# Designing a Minibinder against a PaaI Family Thioesterase

An arginine in a loop is the residue to look at first on this target, a PaaI family thioesterase from *Parabacteroides bouchesdurhonensis*. Its side chain is long and positively charged, and a binder can meet it with opposite charge or lie flat against it. Structures and verdicts on binding alike are computed here; nothing has been measured at the bench.

Target sequence: MKKIINPWDGLEGYMCFGCAPANPSGLHMEFYEDGDDVVAFWKPEAYYQGWLNTLHGGIQTTLMDELAGWVVMRKLQTSGVTSRLDAKFIKSISTLEPQLTVRGRIKDRKRNAIFIETEIYNSAEEVCSRADLVYFVSNPERAKEEFHFCGCKTVDE

Starting binder, 75 residues: GLRAYFDEKSGLYYVPVVYPDMDDMYGLVDRVDANPEIQPEEVFVMGNPDGTFQARVFHKAERAEEVIAQLELIQ

Folding the sequences together gives this model.
């Protein structure tokens, strides 16, 4: 799999909670392309708890939402907004996990509505959470003008 | 009934069809795609501030009557 380059590096004011390195309160996700999938590896921390030693469901939702946005950017070379996220929490996740894997891919498209499925796996590779998302995407010209999106490349492109 | 509006950015007209439910809106998109009489220039889906959803069916100015008539049959 190949690392995806962050297209907003250096953009003034860029503080995305999911992916911005400069956001001190953010999740600092990084992304890789693996065939049809986009993948993130993420280490939970104690300050992301809900119940003691248990990763907050809202953080799990954020991980899956952010990853779905990166699926859109990488696979469709545009940006958009989440219209729906339907989450299922299957197995609790300990904040003591050494690393989580978040995966996502496009399942379907109806005009500018993009249907995406995502999962979170624990370090034992068990699925713990799943989400079905719908993104409403912009055309690429609008994505550049309104969202400052200038393309989403891997390191070898 | 349904009406066409002018979109300055594209230079096209569009007919918005509004639904309270997102899944009903997707059903319309499917029915538009299956209807050879419509042949839109574009279909664009979006949410509205009041929580409803719309599909905007874009067409050239001369096709407004034809597109509206077909959309009223399948909406």
């Amino acid at each position: 799999m190949k690392k995806i380059i962050n297209p907003w590096d250096g953009l003034e004011g860029y503080m995305c909670f999911g992916c911005a390195p400069a956001n001190p309160s953010g999740l600092h996700m990084e992304f890789y392309e693996d065939g049809d999938d986009v993948v993130a590896f993420w280490k939970p921390e104690a300050y992301y708890q809900g119940w003691l030693n248990t990763l907050h469901g809202g953080i799990q939702t954020t991980l899956m939402d952010e990853l779905a946005g990166w699926v859109v950017m990488r696979k469709l070379q545009t940006s958009g907004v989440t219209s729906r996220l339907d989450a299922k929490f299957i197995k609790s996740i300990s904040t003591l996990e050494p690393q989580l894997t978040v995966r996502g891919r496009i399942k379907d498209r109806k005009r500018n509505a993009i249907f995406i499925e995502t999962e979170i796996y624990n370090s034992a590779e068990e699925v713990c959470s799943r989400a079905d998302l719908v993104y409403f995407v912009s055309n690429p010209e609008r994505a550049k003008e309104e969202f400052h999106f200038c393309g989403c490349k891997t390191v070898d492109e | 009934g349904l009406r066409a509006y002018f979109d300055e950015k594209s230079g096209l007209y569009y007919v918005p069809v509004v639904y309270p439910d997102m899944d009903d809106m997707y059903g319309l998109v499917d029915r538009v795609d299956a209807n050879p009489e419509i042949q839109p220039e574009e279909v664009f889906v979006m949410g509205n501030p009041d929580g409803t959803f719309q599909a905007r069916v874009f067409h050239k100015a001369e096709r407004a009557e034809e597109v509206i008539a077909q959309l009223e049959l399948i909406q």

The arginine is R111. Beside it in the loop is N112, and the neighbouring strands supply two more positive residues, R84 and K110, along with the small S83 and A113 and a greasy group: F115, V134, F136 and V137. The site therefore mixes positive charge with apolar surface. Each candidate below carries one or two swaps in the parent sequence, meaning the best design up to that point. Try to guess each outcome from the swap before reading on.

## 1. P40→A + F53→Y

This candidate changes a loop proline, P40, and an aromatic on strand 4, F53. The modelled interface is essentially unchanged, so the parent sequence stays. The model does not settle on a way to dock the parent, so there are no reliable old contacts to compare. In the candidate, Y53 rests against the target's F136, while A40 has no lasting contact. Tyrosine keeps the aromatic ring of phenylalanine, which may be why so little changes.

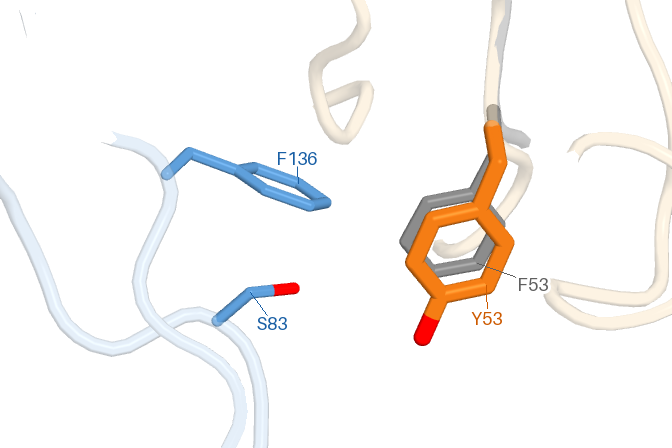
Close-up of F53→Y with target residues S83 and F136; the old side chain is gray, the new one orange and the target's residues blue. Throughout, dashed lines are the polar contacts of just the one model drawn; the text goes by what most predictions agree on, which may be fewer bonds.

## 2. M22→Q

The swap replaces a greasy helix 1 side chain with a polar one, and the candidate is a poorer predicted binder. The parent sequence is kept. Neither M22 nor Q22 can be placed reliably against the target, so the contacts offer no explanation.

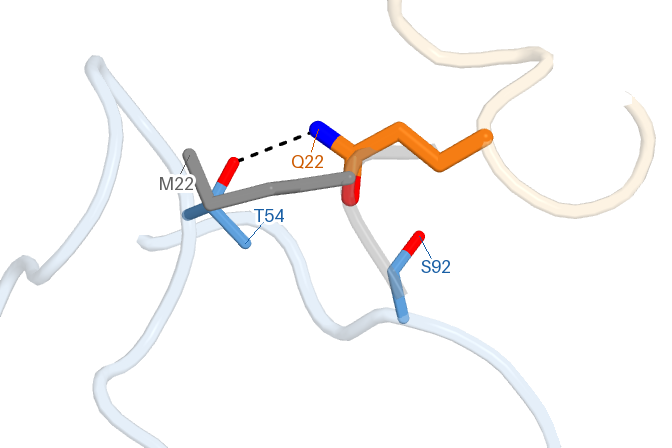
Close-up of M22→Q, with the old binder laid onto the new pose and target residues T54 and S92 drawn.

## 3. D23→Q

One position along helix 1, an aspartate gives way to glutamine, which is similar in character but uncharged. Predicted binding holds level, and the swap is not carried forward. Here too the docking is unsettled before and after, so what losing this negative charge means at the interface cannot be read from the model.

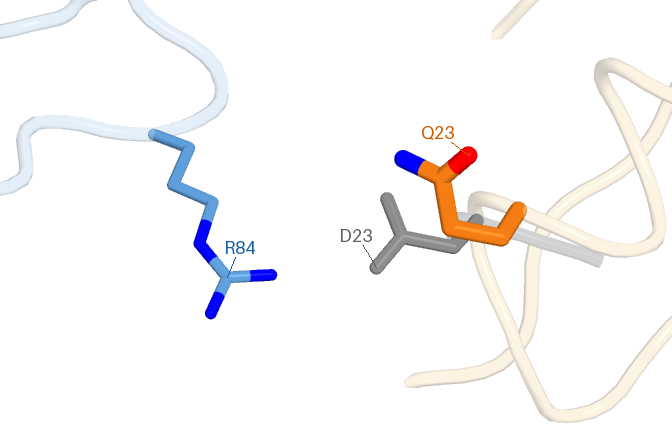
Close-up of D23→Q with target residue R84.

## 4. V43→K

On strand 3, a compact apolar valine becomes a long, positively charged lysine. The candidate underperforms the parent sequence in silico and is dropped. No dependable contact is seen for either side chain. One tentative inference is that another positive charge is unhelpful against a site that already holds two arginines and a lysine.

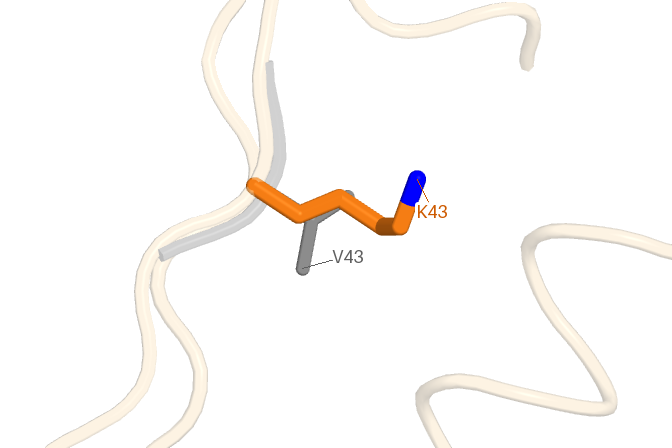
Close-up of V43→K, with the old binder laid onto the new pose; no target residue is close enough to be drawn.

## 5. D33→H

This helix 1 swap trades a negative aspartate for a histidine, a ring that is neutral or partly positive. It is predicted to diminish binding, so D33 stays. The model places neither side chain with confidence. The loss of a negative charge facing a positive site is a plausible reason, though no contact confirms it.

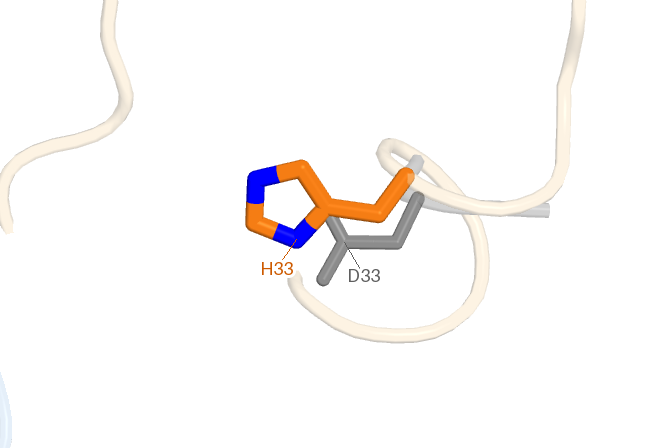
Close-up of D33→H, with the old binder laid onto the new pose; no target residue is close enough to be drawn.

## 6. V29→L

Still on helix 1, valine becomes the slightly larger leucine. The candidate and the parent sequence are predicted to bind about equally well, and V29 is retained. V29 had no reliable placement, whereas L29 lies against the target's K110. The extra bulk probably helps it reach the lysine, yet that contact brings no clear predicted gain.

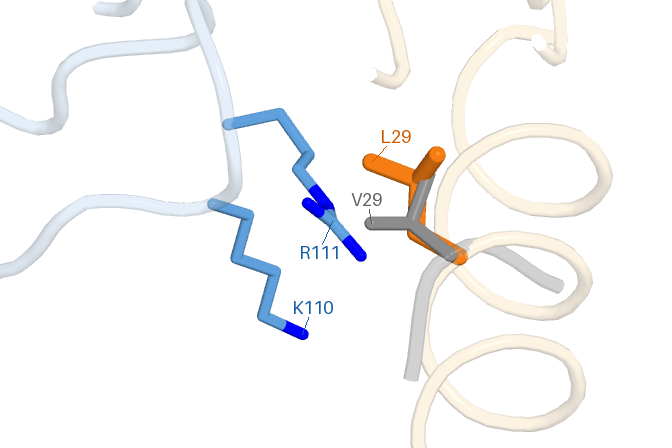
Close-up of V29→L with target residues K110 and R111.

## 7. E42→D + P49→D

Two swaps come together: a glutamate on strand 3 is shortened to aspartate, and a loop proline also becomes aspartate. The modelled interface improves, and both swaps enter the parent sequence. D42 now forms a salt bridge with R111, where E42 had no dependable placement. D49 has no lasting contact with the target. The opposite charges of D42 and R111 probably help, but E42 was negative too, and the two swaps were not tested apart, so neither can be given the credit.

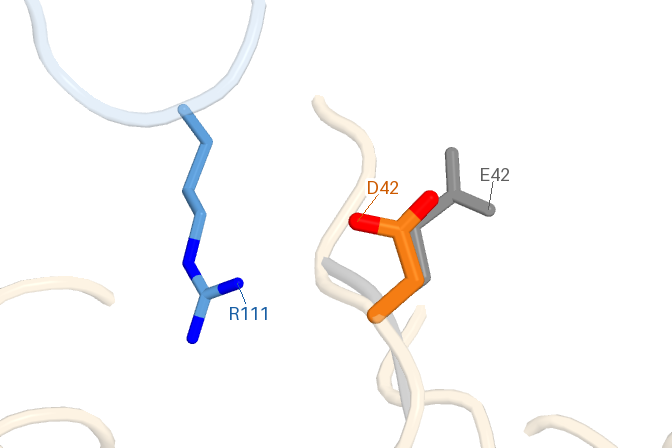
Close-up of E42→D with target residue R111.

## 8. M22→Q

The swap from candidate 2 returns, now in a parent sequence carrying D42 and D49. This time the candidate is a far better predicted binder, and Q22 is carried forward. In the new parent, M22 lay against S83 and R84. Q22 still rests on R84 and gains a hydrogen bond to S83. The likely advantage is polarity, since glutamine hydrogen-bonds readily and methionine does not. The contrast with candidate 2 is a useful lesson: a swap's predicted value depends on the design around it.

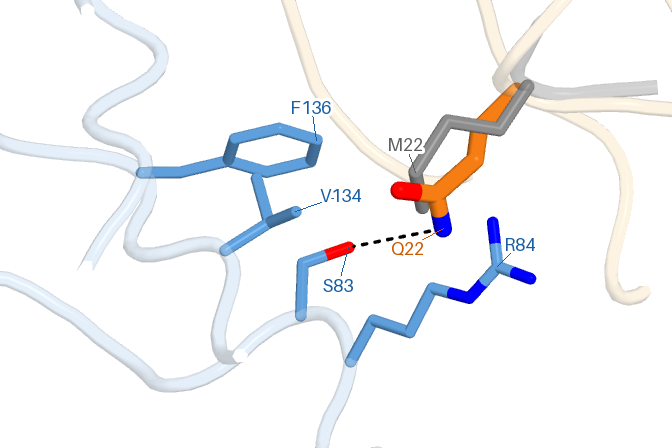
Close-up of M22→Q with target residues S83, R84, V134 and F136.

## 9. P20→A

A loop proline just before helix 1 becomes alanine. The candidate outperforms the parent sequence in silico, and A20 is carried forward. Neither P20 nor A20 keeps a lasting contact with the target. Elsewhere, V45 on strand 3 no longer lies against N112, which is a loss rather than a gain. The contacts therefore do not explain the improvement.

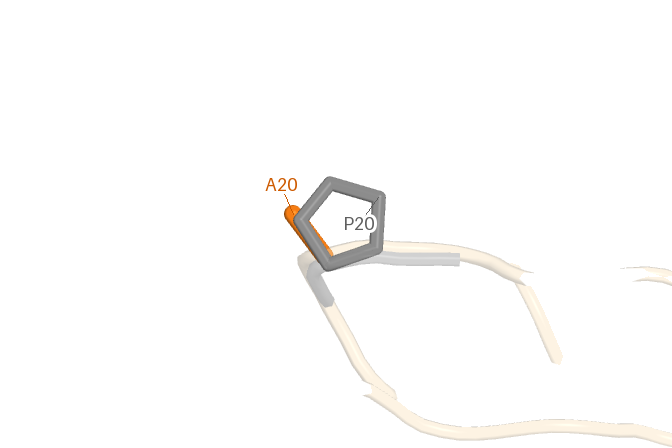
Close-up of P20→A; no target residue is close enough to be drawn.

## 10. D23→R

Here the helix 1 aspartate is replaced by arginine, reversing its charge. The modelled interface deteriorates sharply, and D23 stays. In the parent sequence, D23 forms a salt bridge with the target's R84; R23 makes no lasting contact. Like charges repel, so an arginine facing R84 is probably a poor match. Candidate 3 only removed the charge, and did so in a parent without a settled pose, so the two results are not directly comparable.

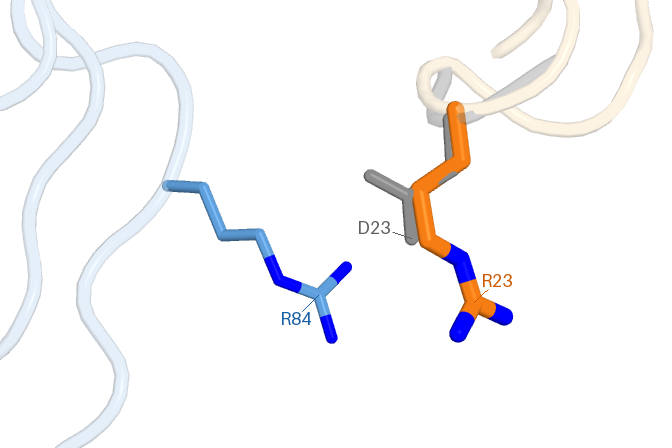
Close-up of D23→R with target residue R84.

## 11. V43→D + F44→S

Two neighbours on strand 3 change: valine to aspartate, and phenylalanine to the small, polar serine. Together they are predicted to diminish binding severely, and neither is kept. V43 lay against R111; D43 does the same and adds a salt bridge. F44 covered N112, while S44 makes only slight contact with R111 and N112. Other contacts disappear as well: Q22 with R84, Y26 with F136, and the D42 salt bridge with R111. The loss of F44's large aromatic side chain may outweigh the new charge pair, but the swaps were not separated.

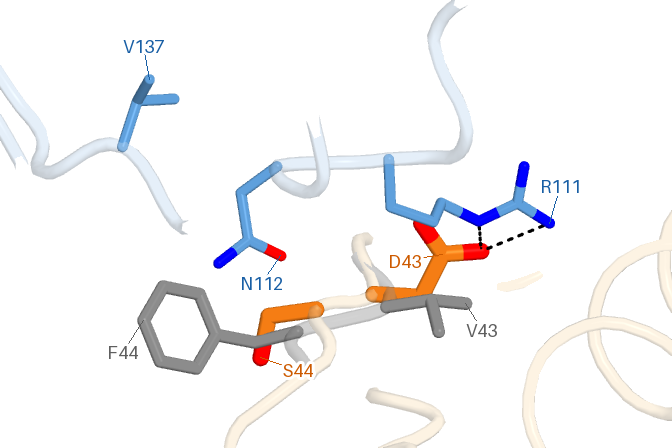
Close-up of V43→D and F44→S with target residues R111, N112 and V137.

## 12. D30→E

This helix 1 swap keeps the negative charge and lengthens the side chain by one carbon. Even so, the candidate is a much poorer predicted binder, and D30 remains. D30 both lies against K110 and forms a salt bridge with it. E30 keeps the salt bridge but loses the close packing, and the D42 salt bridge with R111 goes too. Since the charge is the same, the extra length is the likely culprit.

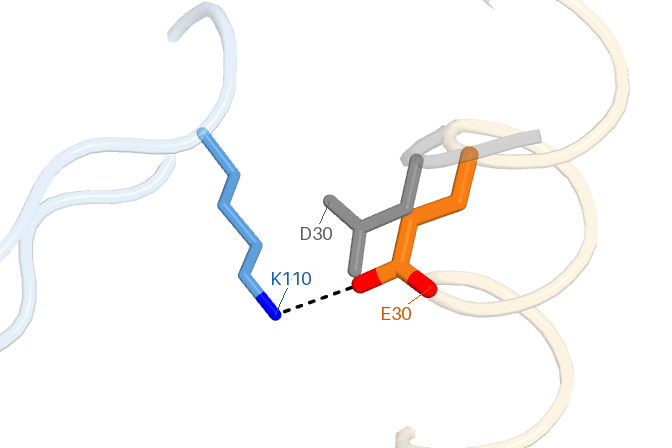
Close-up of D30→E with target residue K110.

## 13. V45→I + F53→L

The swaps here enlarge a strand 3 valine slightly and replace the strand 4 aromatic with leucine. The candidate underperforms the parent sequence in silico by a wide margin, so both are rejected. V45 hydrogen-bonds to N112 through its own backbone and lies against A113 and F136, while F53 also covers F136. In the candidate, neither I45 nor L53 can be placed with confidence. Losing an aromatic partner for F136 may contribute, but the pair cannot be untangled.

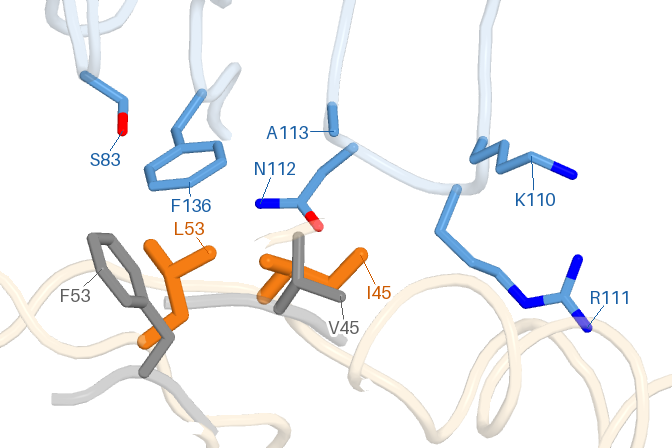
Close-up of V45→I and F53→L with target residues S83, K110, R111, N112, A113 and F136.

## 14. Q22→P

At position 22, glutamine now gives way to proline. The swap is predicted to weaken binding, and Q22 stays. Q22 hydrogen-bonds to S83 and rests on R84; P22 keeps only a slight contact with R84. Proline's side chain has no polar group, which probably explains the missing hydrogen bond.

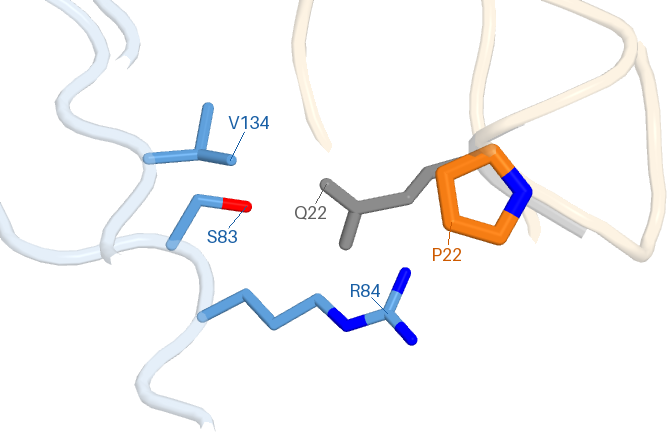
Close-up of Q22→P with target residues S83, R84 and V134.

## 15. D33→A + F53→L

This candidate removes a charge from helix 1 and an aromatic from strand 4. The modelled interface becomes far worse, and the parent sequence is unchanged. D33 forms a salt bridge with R111, and F53 lies against F136; neither replacement has a dependable placement. Alanine cannot pair with an arginine's charge, so part of the loss may come from there, though the share owed to each swap is unknown.

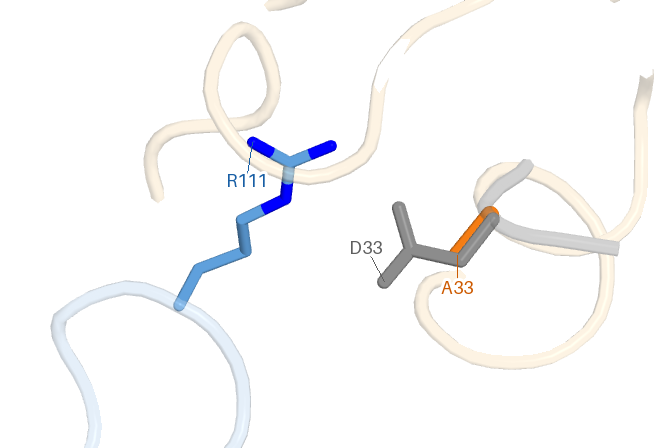
Close-up of D33→A, with the variant laid onto the earlier design's pose and target residue R111 drawn.

## 16. Q39→P + V67→I

One swap is in a loop and the other on helix 2. Predicted binding barely moves, and neither swap is adopted. Q39 and V67 have no lasting contact with the target, nor do P39 and I67. Positions away from the interface would be expected to matter less, which fits this result.

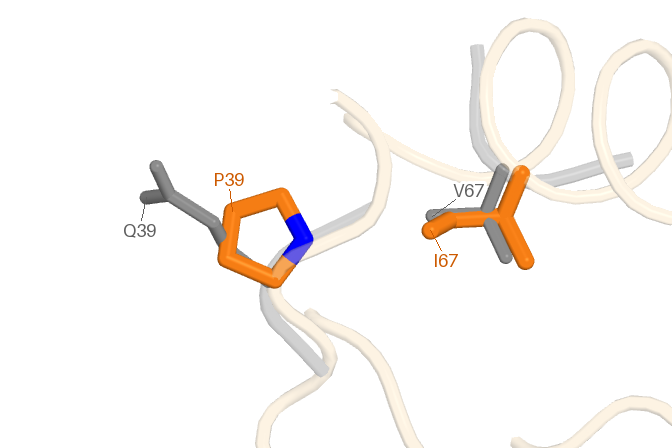
Close-up of Q39→P and V67→I; no target residue is close enough to be drawn.

## The best design and what the target wants

The best predicted binder is the parent sequence left after candidate 9, carrying P20→A, M22→Q, E42→D and P49→D. It is predicted to bind far better than the starting design, and its modelled pose is confident.

Final sequence: GLRAYFDEKSGLYYVPVVYADQDDMYGLVDRVDANPEIQPEDVFVMGNDDGTFQARVFHKAERAEEVIAQLELIQ

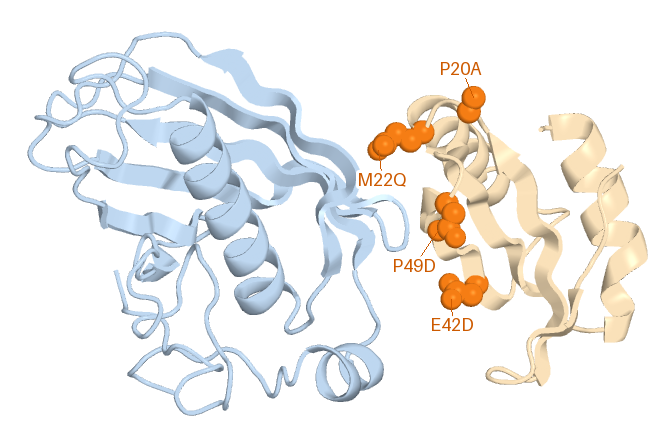
The whole final complex, with the target pale blue, the binder pale orange and the side chains that differ from the start shown as orange spheres.

The predictions favor a binder that answers the target's positive charges with short negative side chains. On helix 1, D23 pairs with R84, D30 with K110 and D33 with R111; D42 on strand 3 also pairs with R111. Arginine at 23 is best avoided. At 30, even glutamate is predicted to be much worse, so length matters as well as charge. Histidine at 33 does worse by itself, while alanine there was tried only alongside another swap. The value of D42 over E42 is likewise unproven, because P49→D came with it.

Position 22 favors a polar side chain that can reach S83 and R84: glutamine beats both methionine and proline once the pose is settled. The apolar patch calls for a different chemistry. Y26 covers K110, A113, F115 and F136, though it was never varied. F53 lies against F136, and tyrosine seems tolerable there, while leucine appears only in pairs that fare badly. V43, F44 and V45 line R111, N112, A113 and F136. Lysine at 43 looks unfavorable, and the paired swaps on this strand advise caution without showing which residue matters most.

Finally, A20 is a predicted gain that the contacts leave unexplained, a reminder that a list of contacts is not a complete account of a design.